Nanobody edits against an mRNA interferase

The target is an mRNA interferase from Pseudomonadota, possibly a single domain of it: MKRGDIYWLDLDPTLGHEQSGFRPVVIVSATAFNLASKLPVVVPITNGGAFAERLGFAVSLKDAGLKTTGIIRCDQPRTVDIAQRHGKFIEALPESLLDEIMARVSVIFE

The starting nanobody, numbered sequentially like the target, is: QVQLVESGGGLVQAGGSLRLSCAASGLTGSPDISGWFRQAPGKEREFVAAIFDDGTTYYADSVKGRFTISRDNSKNTQYLQMNSLKPEDTAVYYCAAVDLNAPNIGADFQYWGQGTQVTVSS

This is the structural model for those sequences.
């Protein structure tokens, strides 16, 4: 489980405004942390999100040349046990996109 | 053009059994994930069961011990064996699939059938 890897999994159970349902997620936590903790931090991919787009937290996968489609929601990081959720690896993000999402995720913690 | 077609729905008395089938066409191989969902009138579609390409199965709590998902990759067909049926199992049942080697992997399952009605009378 490397930073930038995309997995497909079910985010349920959830409550309230939490992102729910089957979808791709991107690992944003460091590879060494993921291997040691087995609890990577991920951001979800959705079909849209006008709020996140207006606030600059959305990164579109349109025209990225990937199998994965949608909008990366950089404003919704979540710790998940990918192995226990039976997450399936899809592909890895190109480094340029990974750099872009990391810049946006880090804003939440500043 | 992937198509999923459900069959085996119908009317059954409480305590009875039904076996649903879902035939897939247009796939280049077996799906990575196969699933069943259901929707009762006036309710949201809910997860019922899934089977992964490694044979791992998931079930909603409401159906555990009563329903069994399986698939036959040589026939591109998935099944839902429904035993000990209850009136609350009455719904339209949909089969669904994900192929992670295909493009357009997004939120929710990629491919859906049109549904088959299951009605359980008391």
């Amino acid at each position: 489980m490397k930073r930038g890897d995309i997995y497909w999994l079910d985010l349920d159970p959830t409550l309230g405004h939490e992102q729910s349902g089957f979808r791709p997620v991107v690992i944003v936590s460091a590879t060494a942390f993921n291997l040691a903790s087995k609890l990577p931090v991920v951001v979800p991919i959705t079909n849209g999100g006008a709020f996140a787009e207006r606030l600059g937290f959305a990164v579109s996968l349109k025209d990225a040349g990937l199998k994965t489609t949608g909008i990366i929601r950089c404003d919704q990081p979540r710790t998940v046990d990918i192995a226990q959720r039976h997450g399936k690896f899809i592909e890895a993000l190109p480094e340029s996109l990974l750099d872009e999402i990391m810049a946006r995720v880090s804003v939440i913690f500043e | 053009q992937v198509q999923l077609v459900e069959s085996g729905g119908g009317l059954v008395q409480a305590g009875g059994s039904l076996r649903l089938s879902c035939a897939a066409s247009g796939l280049t191989g077996s799906p990575d994930i196969s699933g069943w969902f259901r929707q009762a009138p006036g309710k949201e579609r809910e997860f019922v069961a899934a089977i992964f390409d490694d044979g791992t199965t998931y079930y909603a709590d409401s159906v555990k011990g009563r329903f069994t998902i399986s698939r036959d990759n040589s026939k591109n067909t998935q099944y839902l064996q429904m035993n000990s049926l209850k009136p609350e199992d009455t719904a339209v049942y949909y089969c669904a699939a994900v192929d992670l080697n295909a493009p357009n992997i997004g939120a929710d399952f990629q491919y859906w059938g049109q549904g088959t009605q299951v009605t359980v009378s008391s």

All structures and changes in binding described here are computed predictions, not measurements.

The binder is first changed by p.Asn101Asp + p.Gly106Phe, and a large impairment of binding is predicted. In the starting CDR3, Asn101 only grazes target Lys67, while the backbone of Gly106 hydrogen-bonds to target Trp8. The mutant cannot be placed reliably. A ring may not fit where glycine sits, but the two edits are not separated.

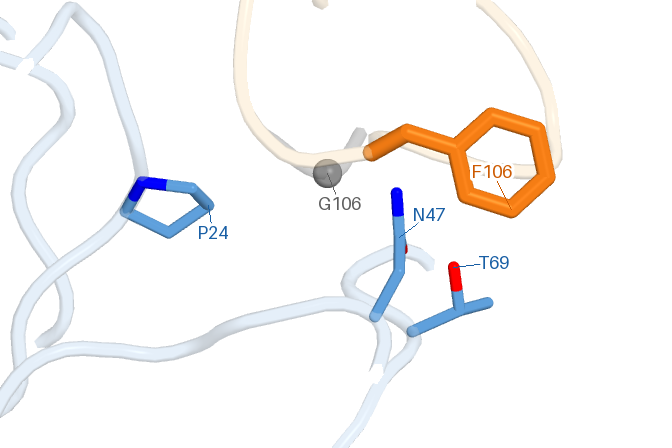
p.Gly106Phe near target Pro24, Asn47 and Thr69, with the old side chain gray, the new one orange and target residues blue. These views use one predicted model apiece and draw its polar contacts as dashes; a bond that most other predictions lack is treated as absent in the text.

The p.Ala107Ser mutant is predicted to bind worse. Ala107, in CDR3, rests against target Arg23, and with serine there is no dependable model of the complex. This spot may prefer a plain methyl to a polar group.

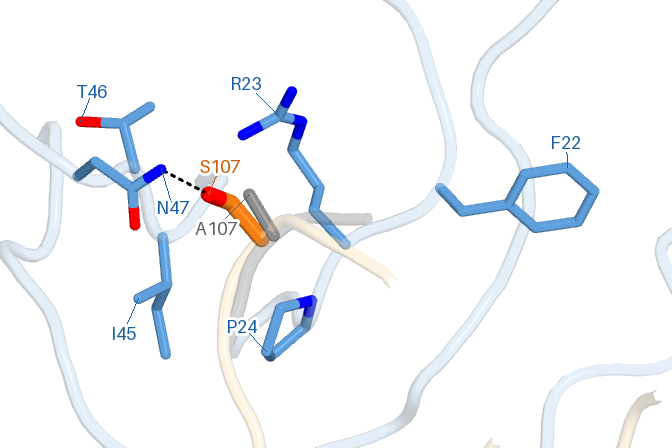
p.Ala107Ser with target Phe22, Arg23 and Thr46.

With the starting design as baseline, p.Tyr58Phe raises predicted affinity. In CDR2, Tyr58 hydrogen-bonds to the backbone of target Gln84 and Arg85 and touches His86, whereas Phe58 lies against target Asp10 and Phe22. Binder Phe52 also reaches target Phe22, while binder Phe37 and Asp108 lose contact with it. Dropping the hydroxyl seems to free the ring for a better nonpolar fit. This mutant becomes the incumbent.

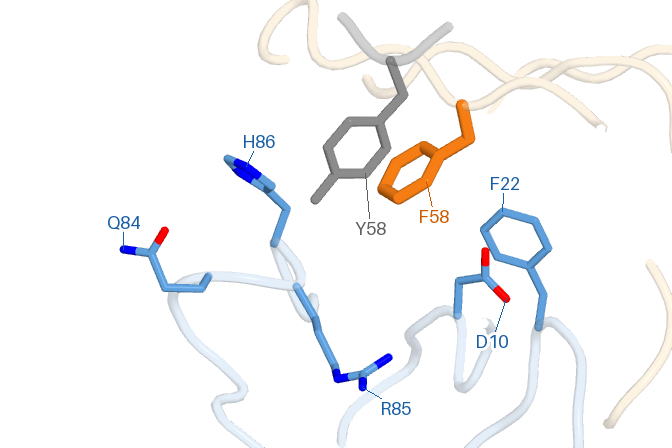
p.Tyr58Phe with target Asp10, Phe22, Gln84, Arg85 and His86.

After p.Asp53Gln + p.Gly106Trp, modelled binding deteriorates sharply. Neutral glutamine cannot keep the salt bridge from Asp53 in CDR2 to target Lys88, and tryptophan adds bulk where Gly106 bonds to target Trp8. No trustworthy complex emerges, and either edit could be responsible.

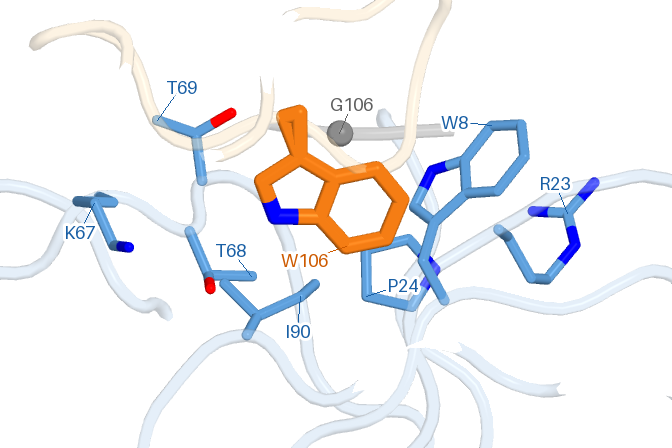
p.Gly106Trp laid onto the incumbent's pose, near target Trp8, Arg23 and Thr69.

Following p.Thr56Ile, the target is expected to be bound better than by the incumbent. Thr56, in CDR2, both touches and hydrogen-bonds to target His86, and isoleucine keeps only the packing. Binder Asp54 also loses a salt bridge to target Lys88. More nonpolar surface against the histidine ring may outweigh these losses. The edit is carried forward alongside Phe58.

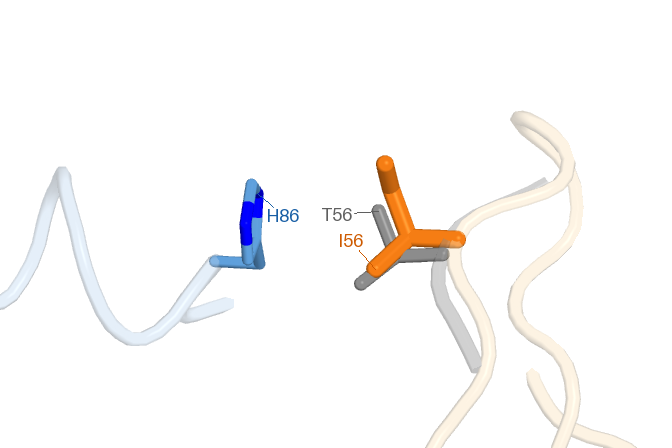
p.Thr56Ile beside target His86.

For p.Phe109Arg, the predicted call is much worse. Phe109, in CDR3, nestles against target Trp8 and Phe22, and the arginine mutant has no reliable placement. These aromatic residues probably need a broad hydrophobic partner, which a flexible, charged chain does not supply.

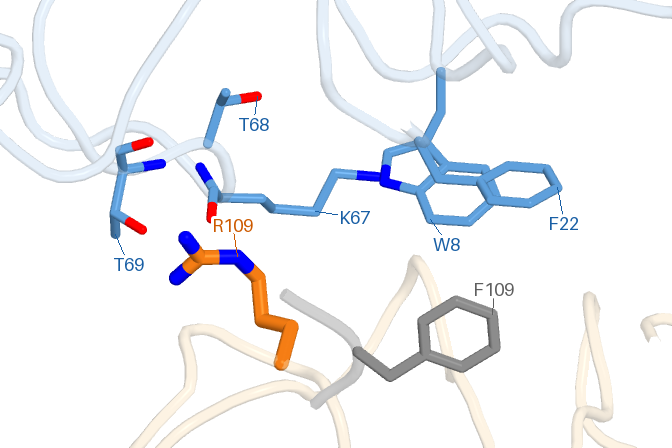
p.Phe109Arg laid onto the incumbent's pose, near target Trp8 and Phe22.

Changing the binder by p.Pro103Val + p.Phe109Thr brings a severe predicted impairment. Pro103, in CDR3, only skims target Lys67, but Phe109 again gives up the ring that meets target Trp8 and Phe22. The complex cannot be modelled with confidence. Loss of that ring is the likelier cause, though removing proline may also loosen the loop.

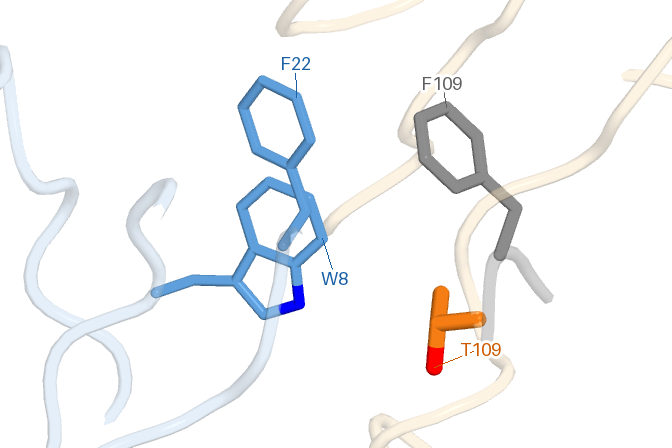
p.Phe109Thr with target Trp8 and Phe22.

The p.Asn101Asp + p.Ala107His mutant binds worse in the prediction. Asp101 stays as marginal to target Lys67 as asparagine is. His107 keeps alanine's contact with target Arg23 and adds hydrogen bonds to it and to the Phe22 backbone, but leaves Thr46. Binder Asp108 trades its bond to target Asn47 for one to the Phe22 backbone. The new bonds do not rescue the pair, perhaps because histidine displaces the loop.

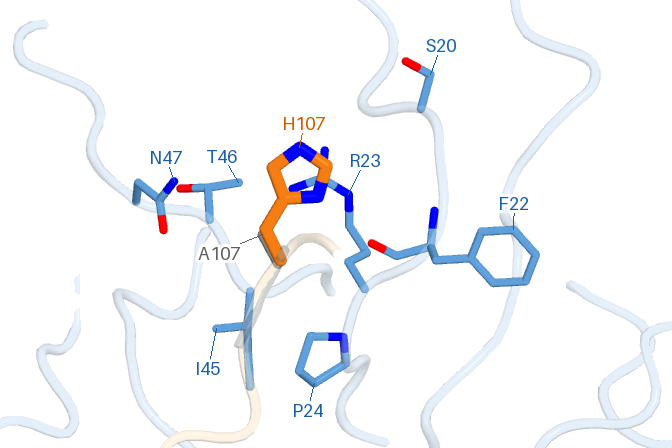
p.Ala107His with target Phe22, Arg23, Thr46 and Asn47.

Relative to the incumbent, p.Ile105Lys greatly lowers predicted affinity. Ile105 ties CDR3 to target Lys67 and Thr69 through backbone hydrogen bonds and leans on Lys67 and Ile90. Lysine leaves the binding mode unresolved. It probably fills this nonpolar niche poorly and brings a like charge close to target Lys67.

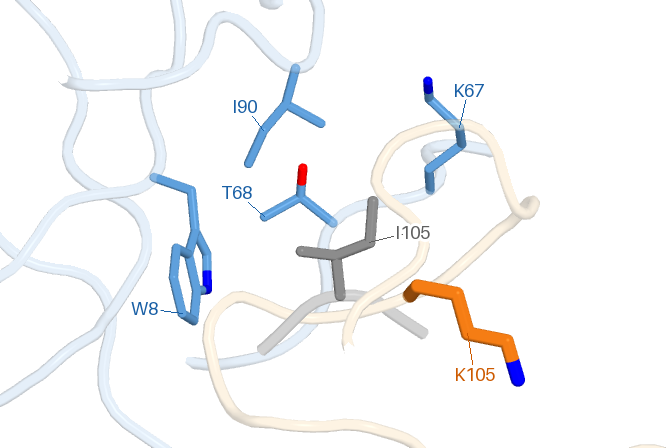
p.Ile105Lys laid onto the incumbent's pose, near target Trp8, Lys67 and Ile90.

Computed binding deteriorates after p.Pro103Tyr. Where proline hardly reaches target Lys67, tyrosine settles against both Leu66 and Lys67. Some other contacts form too, but binder Phe52, Phe58 and Ala107 lose target Trp8, Phe22 and Thr46, respectively. Extra contact at the edge seems to come at the expense of the central fit.

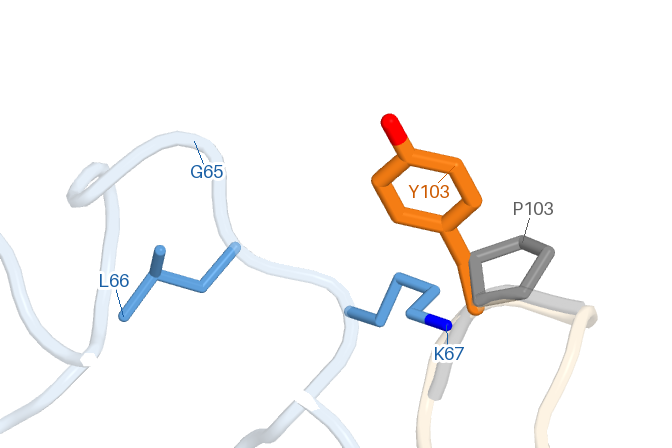
p.Pro103Tyr with target Gly65, Leu66 and Lys67.

Following p.Ile33Met + p.Ala107Gln, the target is expected to be bound far worse. In CDR1, Met33 extends isoleucine's contact with target Trp8 to Phe22. Gln107 hydrogen-bonds to target Arg23 and the Asn47 backbone but leaves Thr46. Meanwhile, binder Phe52 and Phe58 both lose target Phe22, and Phe52 loses Trp8 as well. Either longer side chain could be pushing CDR2 out of place.

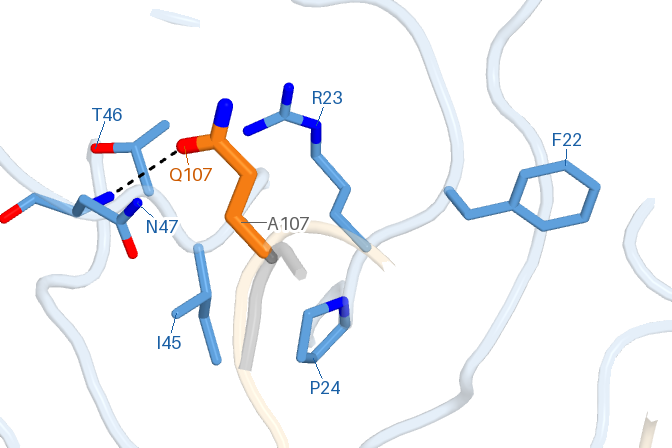
p.Ala107Gln with target Arg23, Thr46 and Asn47.

For p.Phe58Asn, the predicted call is worse. Phe58 covers target Phe22, whereas asparagine merely brushes target Asp10. Binder Phe37 picks up target Phe22, but binder Phe52 loses both it and Trp8. As with tyrosine, the comparison suggests that a wholly nonpolar ring suits this position.

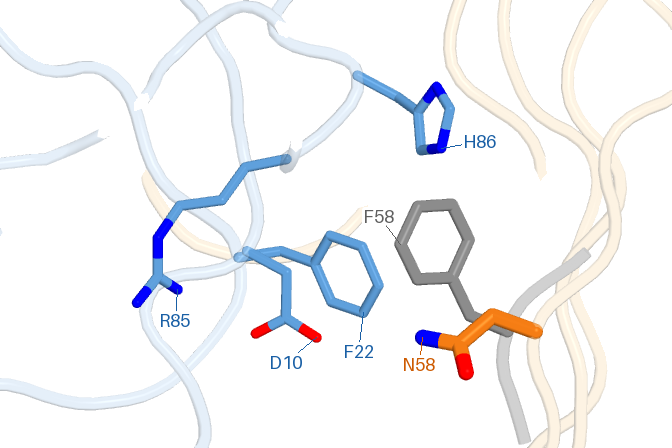
p.Phe58Asn with target Asp10, Phe22 and His86.

The edit p.Ile105Tyr is predicted to impair binding heavily. No credible complex replaces the one in which Ile105 sits against target Lys67 and Ile90. Together with the lysine result, this suggests a niche shaped for a compact aliphatic group, with little tolerance for long, polar-tipped ones.

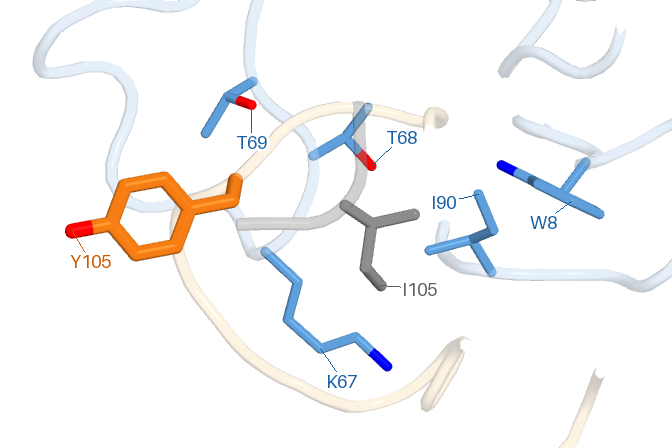
p.Ile105Tyr laid onto the incumbent's pose, near target Lys67, Thr69 and Ile90.

The p.Ile33Leu + p.Phe52Leu mutant is modelled as a weaker binder. Leu33 adds target Phe22 to isoleucine's contact with Trp8, and binder Ala50 also reaches Phe22. Leu52 keeps target His86 and Lys88 but gives up phenylalanine's contacts with Trp8 and Phe22. The aromatic patch is thus covered differently, and apparently less well.

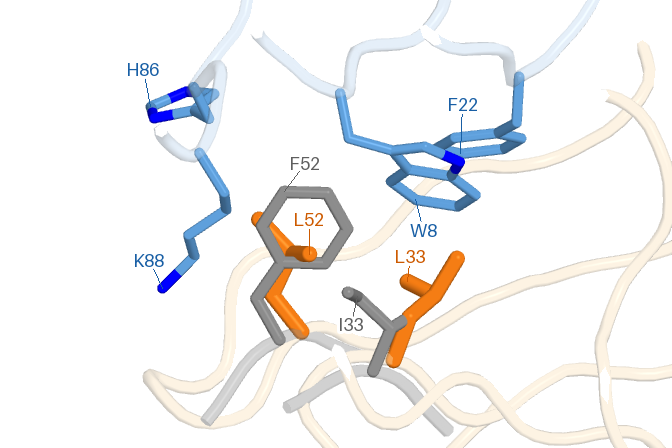
p.Ile33Leu + p.Phe52Leu with target Trp8, Phe22, His86 and Lys88.

Against the incumbent, p.Ile33Val + p.Ile56Tyr lowers predicted affinity. Val33 still touches target Trp8 and Tyr56 still touches target His86, so the direct contacts explain little. Elsewhere, binder Phe52, Ala107 and Asp108 lose target Trp8, Thr46 and Asn47, respectively, which cannot be pinned on either edit.

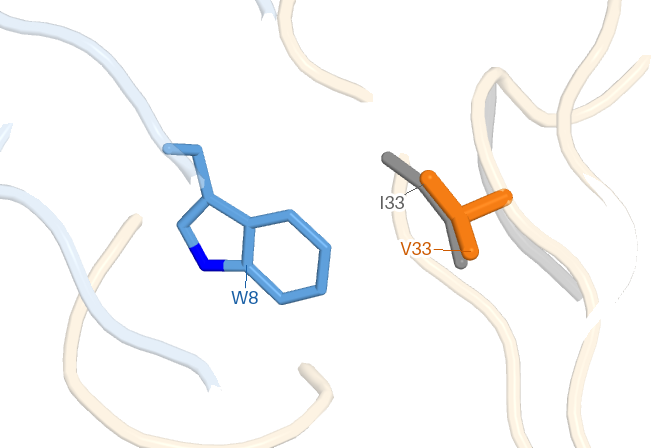
p.Ile33Val beside target Trp8.

After p.Pro103Leu, predicted binding declines. Leucine makes fuller contact with target Lys67 than proline does, yet binder Phe52 again loses target Trp8, and Phe58 loses target Phe22. Since tyrosine behaves similarly, proline may matter more for shaping CDR3 than for anything it touches.

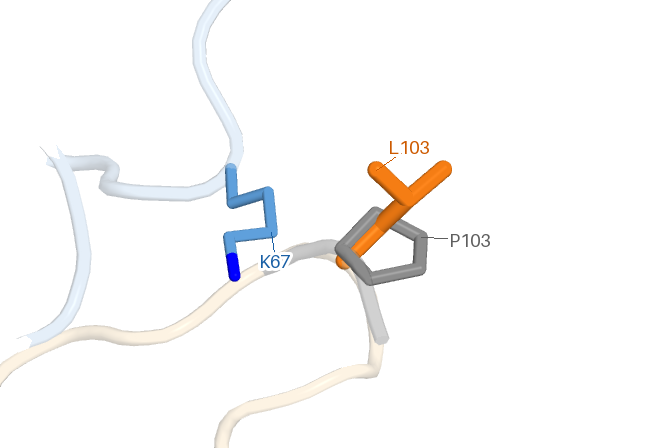
p.Pro103Leu beside target Lys67.

Following p.Ile56Thr + p.Val98Phe, much weaker binding is expected. The first edit undoes the earlier gain at target His86, and the second enlarges a CDR3 side chain already touching target Trp8. The mutant's placement is uncertain. Earlier designs with Thr56 give well-defined complexes, so crowding by Phe98 is the main suspect.

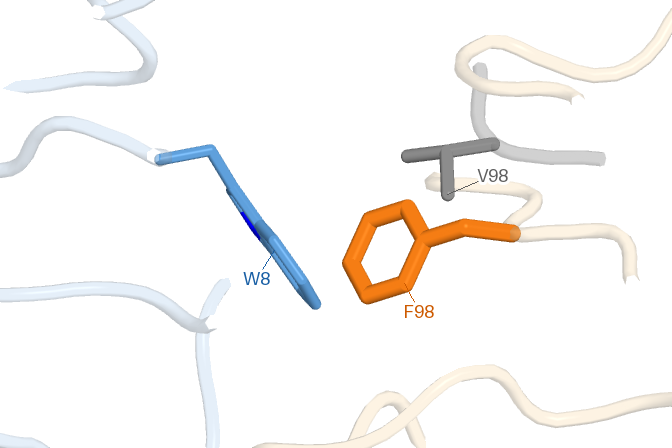
p.Val98Phe beside target Trp8.

For p.Ile33Gly + p.Phe52Leu, the predicted call is better. Gly33 all but withdraws from target Trp8, while Leu52 holds Trp8 and Lys88 and releases Phe22 and His86. Binder Ala50 gains target Phe22 and binder Leu100 gains target Ile90, although Gly106 loses its bond to target Trp8. This mutant differs from the Leu33 one only at position 33, so glycine is the better companion for Leu52, perhaps by leaving it room to reach the tryptophan. Neither edit is tested alone, and both are kept.

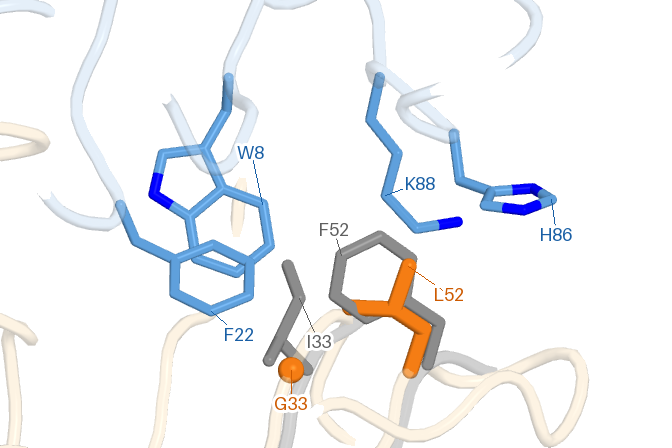
p.Ile33Gly + p.Phe52Leu with target Trp8, Phe22, His86 and Lys88.

This last incumbent, carrying p.Ile33Gly + p.Phe52Leu + p.Thr56Ile + p.Tyr58Phe, is the best design overall. Its interface is modelled with confidence, and it is predicted to bind far better than the start: QVQLVESGGGLVQAGGSLRLSCAASGLTGSPDGSGWFRQAPGKEREFVAAILDDGITFYADSVKGRFTISRDNSKNTQYLQMNSLKPEDTAVYYCAAVDLNAPNIGADFQYWGQGTQVTVSS

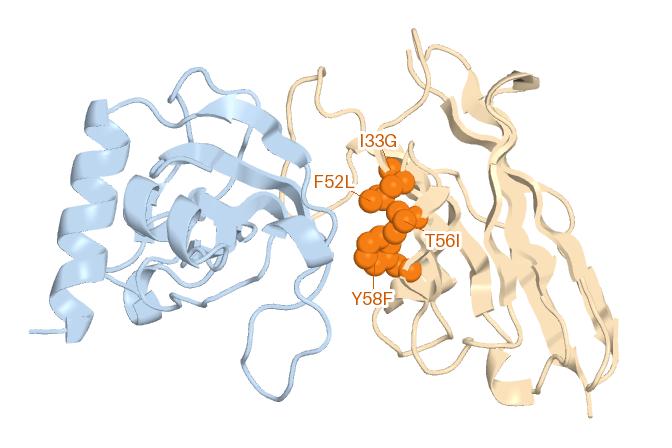
The final complex, with the target pale blue, the binder pale orange and side chains that differ from the start as orange spheres.

The predictions favor close-fitting, nonpolar cover for target Trp8 and Phe22. Binder Phe109 spans both, Leu52, Val98 and Leu100 meet the tryptophan, and Phe47, Ala50 and Phe58 meet the phenylalanine. Position 58 does best with a ring lacking a hydroxyl, position 56 with isoleucine against target His86, and Leu52 with glycine at 33. In CDR3, the predictions favor keeping Ile105 against target Lys67 and Ile90, a small nonpolar Ala107 against target Arg23 and Thr46, and proline at 103. The final model also retains the CDR3 backbone bonds to target Lys67 and Thr69, the Asp108 bond to target Asn47 and the Asp53 salt bridge to target Lys88, though none is tested in isolation.

The predictions disfavor charged or polar replacements at binder positions 58, 105, 107 and 109, and larger side chains at 103. Bulky rings at 98 and 106 also look risky, although they appear only in paired edits. Added hydrogen bonds or edge contacts do not appear to pay when they disturb the fit over the target's aromatic patch.